# A nanobody against Gloeobacter Gll0323

The target is the Gll0323 protein from Gloeobacter: MLTVDEQKHPIYYLLFDGTPTAQDTEAHLASWERWLSEGESFGVIQRQVGVEAGEGKPPKEGHKLEVDFFRRNRPRIAGLCFGVAVVLDSEAMLDKWQPLAAKAIENMVGCTGRAFGTVAEAVQWLEERQIAAPPIEAAPGEHR

The starting nanobody, numbered sequentially along its chain: EVQLVESGGGLVQAGGSLRLSCVASGIDNDEFFFAWYRQPPGNERDWVATIFYDYIIYADSVKGRFTVSRDNAKNTLYLQMNSLEPEDTATYYCWDEYDGIWGQGTLVTVSS

Predicted structure:
């Protein structure tokens, strides 16, 4: 089940509880499209719970749709998303994935990313990035 | 179009070794984000290992026994499996994270 919390605009919160369904994938991508269409800078916190520390589930059925969405939208995301913070509650998961997280998020989503052990750390990091975000104006290098 | 073809599966005695290959064709970038998964009979598909650039990460159940490597010139991902046990019996799948594509799998049977 996916919970989307937008009350802390412009930092949006995604909570995945358990194995994502096809409906969760649709809601996830619809949320990204809405945020991108609003035309203001935003940050995202993504957290996964309800999955055992049994070391990686198979990719969800909607994974290809997500890959295609993010690849197609890389210029929009690079211009508007000031960061994606992934919260990994499991110490074992954090230890395994934190060394590559920034590069993996950049390659898959198209914006600056980082992994954290707590939501509080993720919020603090995104608030710092929000303050440092460049102005949203038409730039000569929109094609990057 | 990207395609993944696994090979190298078969029947092996416990304590034995096998090397699996995953040949990728139609790749249109030099950066690979790949994983090995396995599906034991009647069970869900389980993560085995991931390779991304110079990072290689293993499931605890295979760490120290399995080794992932790649040959960029051949667009091939390898899984060297040593000290095999009957619980390693599964269909092994290659997964391309960038393209969201599975291979068809190769069966490994480990007998006691």
């Amino acid at each position: 089940m996916l919970t989307v919390d937008e009350q802390k605009h412009p930092i949006y919160y995604l909570l995945f509880d358990g194995t994502p369904t096809a409906q969760d994938t649709e809601a996830h991508l619809a949320s990204w499209e809405r945020w991108l269409s609003e035309g203001e800078s935003f940050g995202v916190i993504q957290r996964q719970v309800g999955v055992e520390a049994g070391e990686g589930k198979p990719p969800k059925e909607g994974h290809k749709l997500e890959v295609d969405f993010f690849r197609r939208n890389r210029p929009r995301i690079a211009g508007l998303c000031f960061g994606v913070a992934v919260v990994l509650d499991s110490e074992a998961m954090l230890d395994k994935w934190q060394p590559l997280a920034a590069k993996a998020i950049e390659n898959m989503v198209g914006c600056t990313g980082r992994a954290f052990g707590t939501v509080a750390e993720a919020v603090q990091w995104l608030e710092e990035r929000q303050i440092a975000a460049p102005p949203i104006e038409a730039a000569p290098g929109e094609h990057r | 179009e990207v395609q993944l073809v696994e090979s190298g599966g078969g029947l092996v005695q416990a304590g034995g070794s096998l090397r699996l290959s995953c040949v990728a064709s139609g790749i249109d970038n030099d950066e690979f984000f790949f994983a090995w998964y396995r599906q034991p009979p009647g069970n869900e598909r389980d993560w085995v290992a991931t390779i991304f650039y110079d990072y290689i990460i293993y499931a605890d159940s295979v760490k120290g026994r399995f080794t992932v490597s790649r040959d960029n010139a051949k667009n091939t991902l390898y899984l060297q499996m040593n000290s095999l046990e009957p619980e390693d019996t599964a269909t092994y799948y290659c997964w391309d994270e960038y393209d969201g594509i599975w291979g068809q799998g190769t069966l490994v049977t480990v007998s006691s």

Every structure and outcome here is computed from a model of the interface, so each is a prediction and none is a measurement.

## CDR2 and its neighbors

What happens if we change the binder's tyrosine 53 to aspartate and tyrosine 98 to methionine? Tyr53, in CDR2, rests against the target's Lys103. Tyr98, in CDR3, touches the target's Asn107 and Met108, with a hydrogen bond to Asn107 and a backbone hydrogen bond to Arg71.

Predicted binding strengthens greatly, and this design becomes the template for further changes. Asp53 adds a salt bridge to Lys103, while Met98 keeps the Arg71 bond and Met108 contact but leaves Asn107. The charge pair is a plausible cause, though this step cannot separate the two changes.

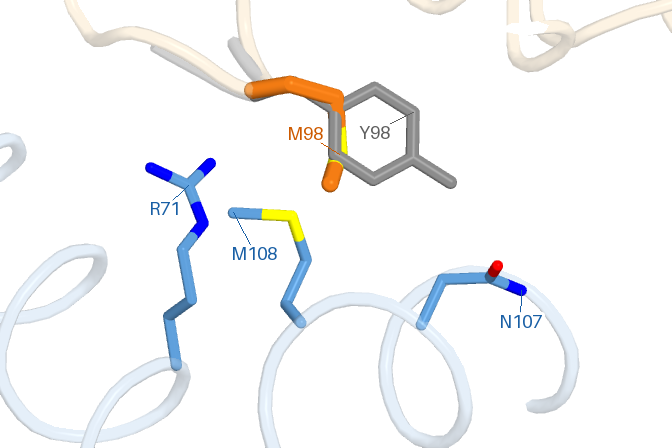
Tyrosine 98 to methionine beside the target's Arg71, Asn107 and Met108, with the old side chain gray, the new one orange and target residues blue. Throughout, dashed lines are the polar contacts of just the one model drawn; only those that persist from model to model count as bonds in the text.

Would the complex be more or less stable with tyrosine 55 to glycine and aspartate 99 to glycine? In CDR2, Tyr55 lies against the target's Pro99 and Leu100. In CDR3, Asp99 only grazes the target's Lys64 and Arg71.

Much less stable, the model predicts, and it finds no reliable placement for the binder. Glycine removes both side chains and may loosen both loops.

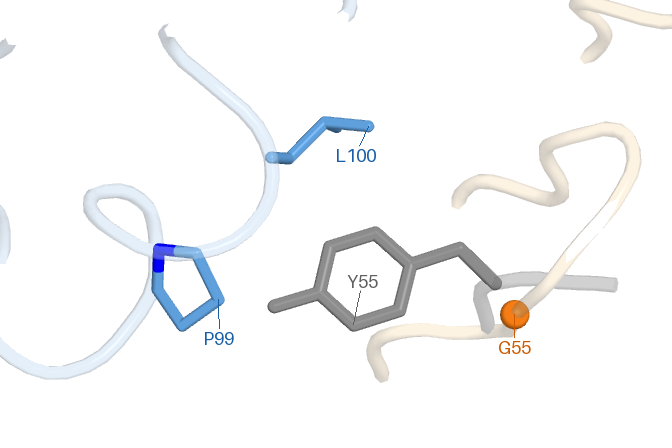
Tyrosine 55 to glycine, laid onto the template's pose, near the target's Pro99 and Leu100.

Would the binder hold on more firmly with aspartate 53 to asparagine? Asp53 currently forms the salt bridge with the target's Lys103.

No, the predicted hold is weaker. Asn53 makes no lasting contact with the target. Asparagine is about the size of aspartate but neutral, so the charge probably matters here.

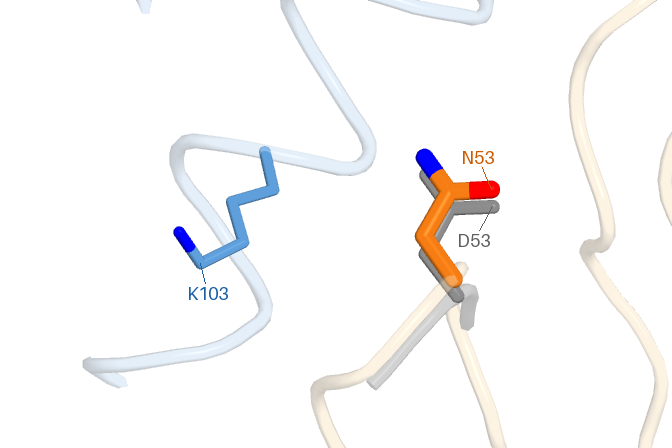
Aspartate 53 to asparagine beside the target's Lys103.

Do phenylalanine 33 to tyrosine and threonine 50 to glycine strengthen or weaken binding? Phe33, in CDR1, sits against the target's Ala104 and Met108, and Thr50, in CDR2, touches the target's Trp97.

They are predicted to weaken it sharply, leaving the binding geometry uncertain. The added hydroxyl may fit poorly on a nonpolar patch, or glycine may leave a gap beside Trp97.

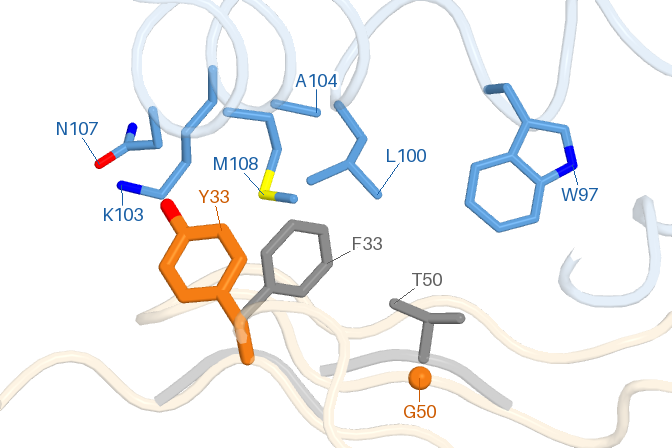
Phenylalanine 33 to tyrosine and threonine 50 to glycine, laid onto the template's pose, with the target's Trp97, Ala104 and Met108.

## CDR3 and the target's His63

If we change glutamate 97 to aspartate, is the complex more or less stable? This CDR3 residue makes a backbone hydrogen bond with the target's His63 and reaches across to its Met108.

The computed complex is far less stable, with no dependable pose. The charge is unchanged, which suggests that glutamate's extra carbon matters in spanning these two target helices.

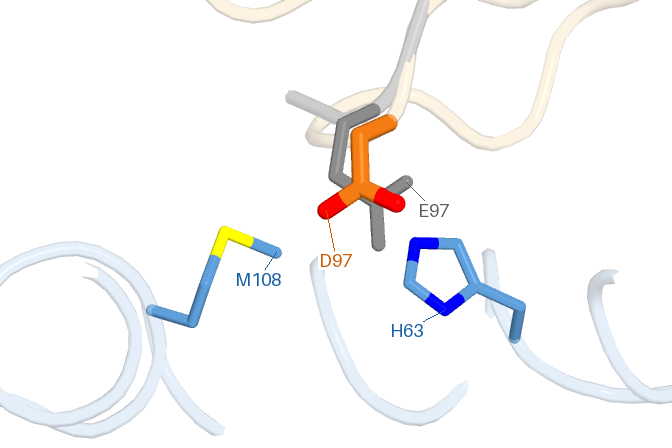
Glutamate 97 to aspartate, laid onto the template's pose, with the target's His63 and Met108.

Is the grip firmer with tryptophan 95 to phenylalanine and glycine 100 to aspartate, both in CDR3? Trp95 leans on the target's Pro59 and His63, while Gly100 just brushes His63.

No, it is expected to be much looser, and the model cannot settle on a pose. The smaller ring may cover too little surface, or aspartate may crowd a spot that suits glycine.

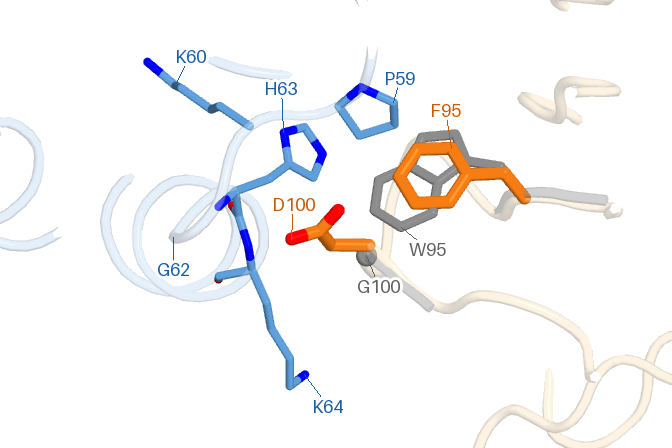
Tryptophan 95 to phenylalanine and glycine 100 to aspartate, laid onto the template's pose, near the target's Pro59, His63 and Lys64.

## Between the two target helices

How does binding respond to glutamate 31 to threonine together with phenylalanine 52 to valine? Glu31, in CDR1, skims the target's Asn107. Phe52, in CDR2, covers Leu100, Lys103, Ala104 and Asn107 along one target helix.

It is predicted to strengthen, and both changes enter the template. Val52 keeps all those contacts except Asn107, against which Thr31 now rests. A compact side chain may let the helix sit more comfortably, though either change could be responsible.

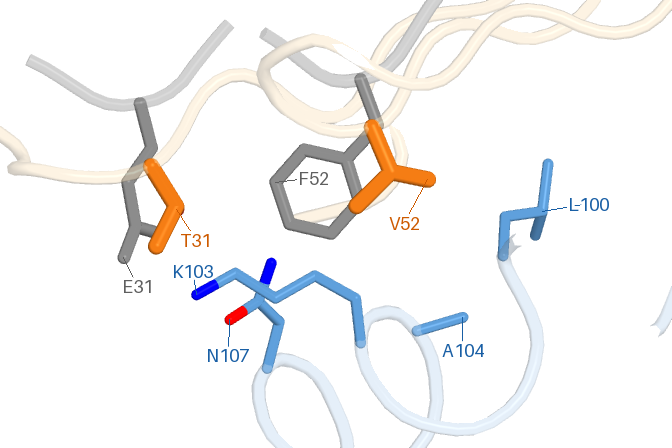
Phenylalanine 52 to valine and glutamate 31 to threonine, with the target's Leu100, Lys103, Ala104 and Asn107.

On this template, does glutamate 97 to aspartate make the complex more or less stable? Glu97 touches the target's His63 and Met108 and has its backbone bond to His63.

Less stable, by the prediction, though the drop is milder than before. Asp97 keeps the bond but no longer packs against either residue, again suggesting that it is too short.

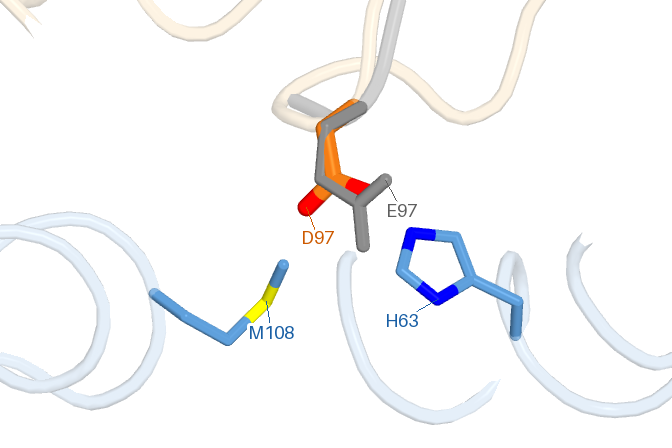
Glutamate 97 to aspartate beside the target's His63 and Met108.

Would phenylalanine 33 to valine give a firmer hold? The Phe33 ring lies on the target's Ala104 and Met108.

No, the modeled hold is far weaker. Val33 touches only the target's Asn107, and the binder's Val52 also loses Ala104. Valine seems too small to fill this nonpolar patch.

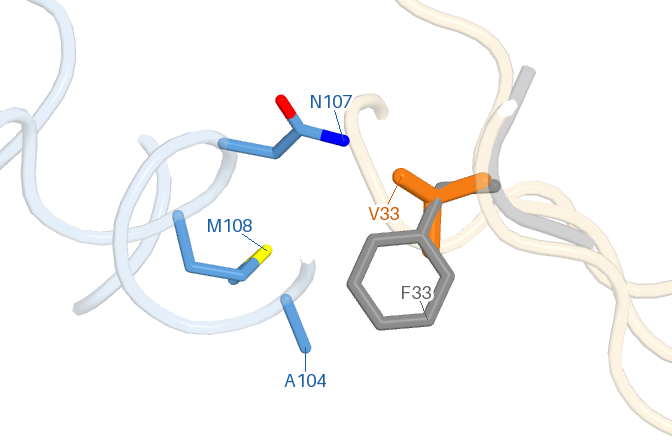
Phenylalanine 33 to valine with the target's Ala104, Asn107 and Met108.

With Val52 now next door, does aspartate 53 to asparagine strengthen or weaken binding? Asp53 still pairs with the target's Lys103.

It is again predicted to weaken it. Asn53 loses the salt bridge and only grazes the target's Asn107. New hydrogen bonds elsewhere, from the binder's Thr31 to Asn107 and its Glu97 to the target's His63, apparently cannot make up for the charge.

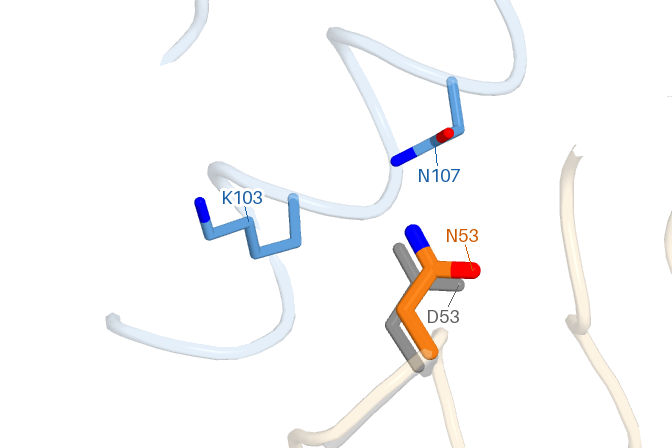
Aspartate 53 to asparagine near the target's Lys103 and Asn107.

## The patches around the target's Pro59 and Trp97

Would tryptophan 95 to leucine leave the complex more or less stable? Trp95 spans the target's Pro59, in a loop, and His63, in the following helix.

Less stable, according to the model. Leu95 touches only His63, and the binder's Glu97 loses its backbone bond to that residue. Tryptophan's broad ring probably covers the proline while helping to position CDR3.

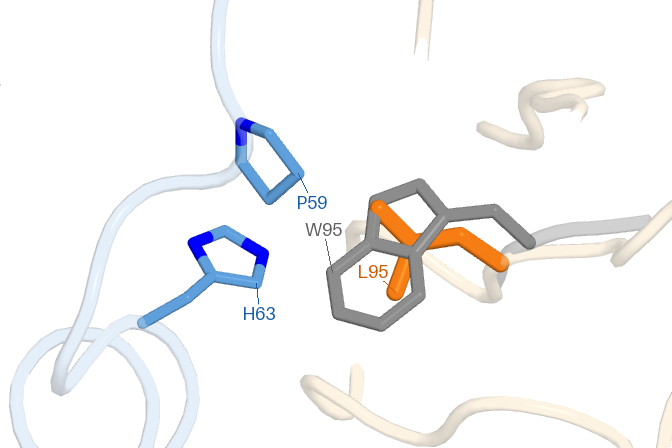
Tryptophan 95 to leucine beside the target's Pro59 and His63.

Does the binder hold tighter with isoleucine 57 to histidine and tryptophan 95 to valine? Ile57, in CDR2, contacts the target's Trp97 and Leu100, while Trp95 rests on its Pro59 and His63.

No, the predicted hold is much weaker. His57 keeps both contacts and adds the target's Lys96, hydrogen-bonding to its backbone. Val95, however, has no steady partner, and the binder's Tyr37 comes away from the target's Pro58 and Pro59. Given the leucine result, position 95 is the likelier cause, but histidine is not tested alone.

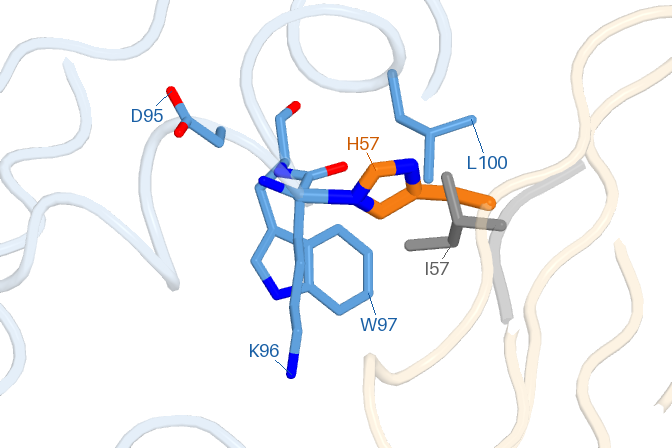
Isoleucine 57 to histidine with the target's Lys96, Trp97 and Leu100.

Does isoleucine 57 to alanine strengthen or weaken binding? Ile57 sits against the target's Trp97 and Leu100.

It is predicted to strengthen it, and Ala57 joins the template. Alanine keeps only the Leu100 contact in this model, so the contacts do not explain the gain. Perhaps a small side chain relieves crowding.

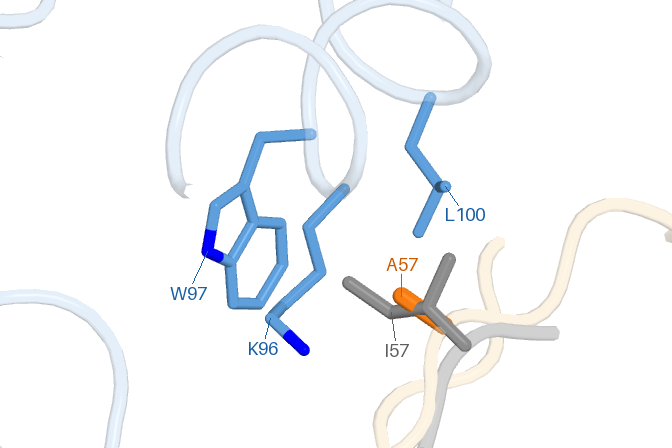
Isoleucine 57 to alanine with the target's Lys96, Trp97 and Leu100.

## CDR3 beside the target's Arg71 and Met108

Is the complex more or less stable with methionine 98 to threonine? Met98 touches the target's Asn107 and Met108 and makes a backbone hydrogen bond with Arg71.

Predicted stability is about equal, so the template keeps methionine. Thr98 retains the Arg71 bond and trades the Met108 contact for a hydrogen bond to Asn107, in what looks like an even exchange.

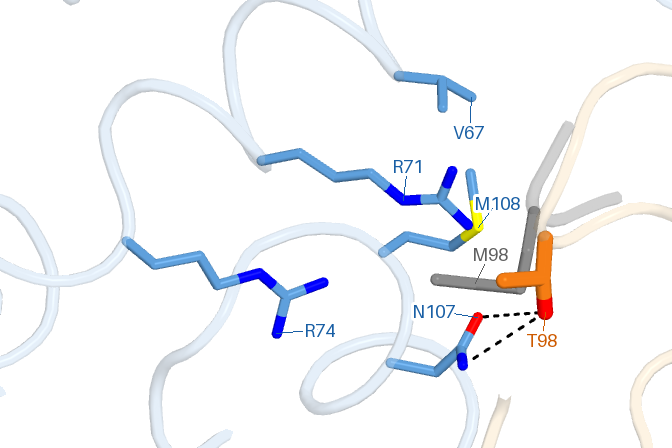
Methionine 98 to threonine with the target's Arg71, Asn107 and Met108.

Would tryptophan 95 to lysine and methionine 98 to isoleucine tighten the hold? Trp95 covers the target's Pro59 and His63, and Met98 meets its Arg71, Asn107 and Met108.

No, the hold is predicted to loosen greatly, and no trustworthy pose emerges. Replacing a flat ring with a flexible, charged chain is the likely problem, although isoleucine may contribute.

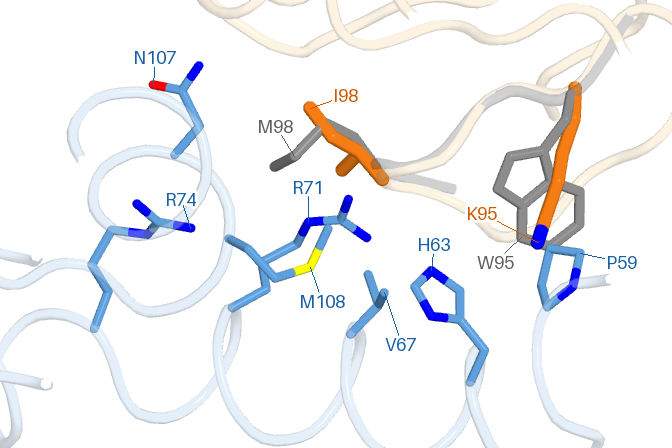
Tryptophan 95 to lysine and methionine 98 to isoleucine, laid onto the template's pose, with the target's Pro59, His63, Arg71, Asn107 and Met108.

Does glutamate 97 to serine strengthen or weaken binding? Glu97 lies against the target's His63 and Met108, with its backbone bond to His63.

It is predicted to weaken it severely, leaving the binder's position unresolved. Serine lacks both charge and length. Since aspartate also does poorly, reach is the likely common factor.

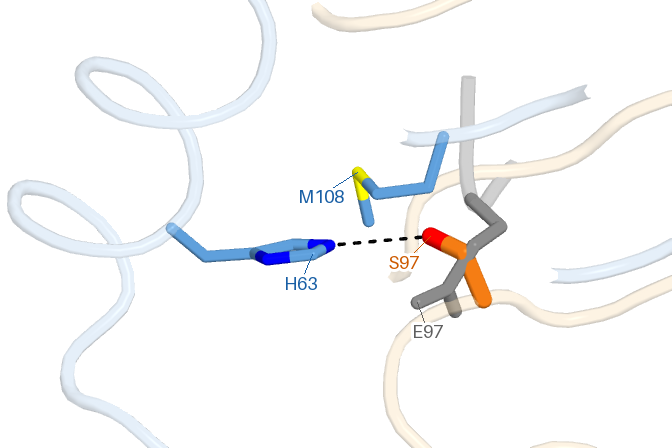
Glutamate 97 to serine, laid onto the template's pose, with the target's His63 and Met108.

## Along the helix from Pro99 to Asn107

If we change tyrosine 55 to glutamate, does the complex become more or less stable? In this template, Tyr55 touches the target's Leu100.

More stable, the model says, and Glu55 is carried forward. It contacts the target's Pro99 as well as Leu100. Its negative charge may suit the nearby target Lys103, though no salt bridge appears.

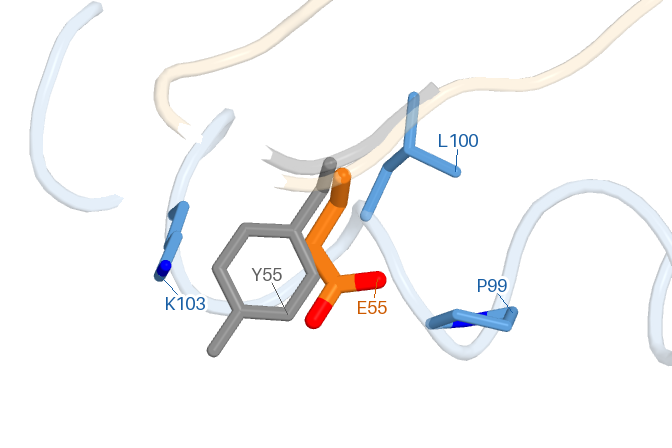
Tyrosine 55 to glutamate with the target's Pro99, Leu100 and Lys103.

Would the binder hold more firmly if we change threonine 31 back to glutamate? Thr31 rests on the target's Asn107.

No, the predicted hold is about as firm as before, and threonine stays. Glu31 also rests on Asn107. This suggests that valine 52 supplied most of the earlier paired gain, although the template has changed since then.

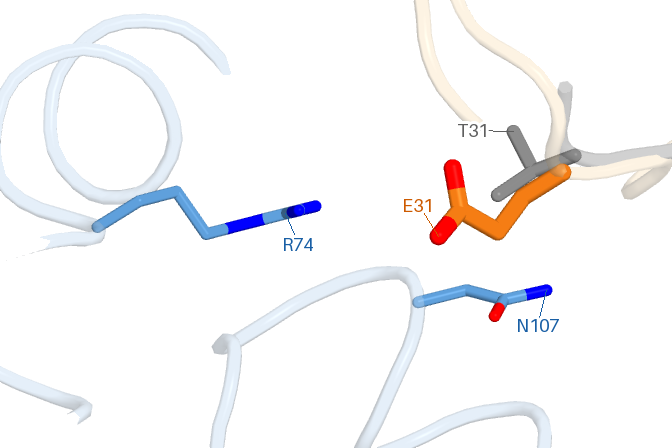
Threonine 31 to glutamate near the target's Arg74 and Asn107.

## The interface as a whole

The best design carries Thr31, Val52, Asp53, Glu55, Ala57 and Met98, and it is predicted to bind far better than the starting nanobody, with a confidently modeled interface: EVQLVESGGGLVQAGGSLRLSCVASGIDNDTFFFAWYRQPPGNERDWVATIVDDEIAYADSVKGRFTVSRDNAKNTLYLQMNSLEPEDTATYYCWDEMDGIWGQGTLVTVSS

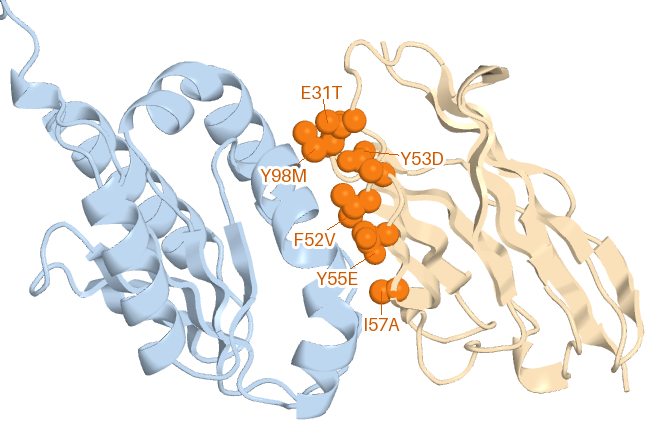
The final complex, with the target pale blue, the binder pale orange and side chains that differ from the start as orange spheres.

What does this target want from a binder? The predictions favor a large aromatic residue at two binder positions: Phe33 on the target's Ala104 and Met108, and Trp95 on its Pro59 and His63. Between the helices they favor the reach of Glu97.

In CDR2, they favor compact side chains at 52 and 57 against the target's Leu100, and acidic ones at 53 and 55 near its Lys103. Aspartate beats asparagine at 53 in both comparisons, although the final model shows it touching Lys103 without the salt bridge. Binder position 31 tolerates threonine or glutamate, and position 98 methionine or threonine.

The final model also pairs the binder's Asp60 with the target's Lys96 and its Asp99 with the target's Arg71, while framework residues Tyr37, Arg45 and Trp102 meet the target's Pro58–Pro59 loop. None of these is tested alone.

The predictions argue against shrinking binder positions 33, 95 or 97 and against neutralizing 53. They also suggest caution with glycine at 50, 55 or 99, though those changes appear only in pairs.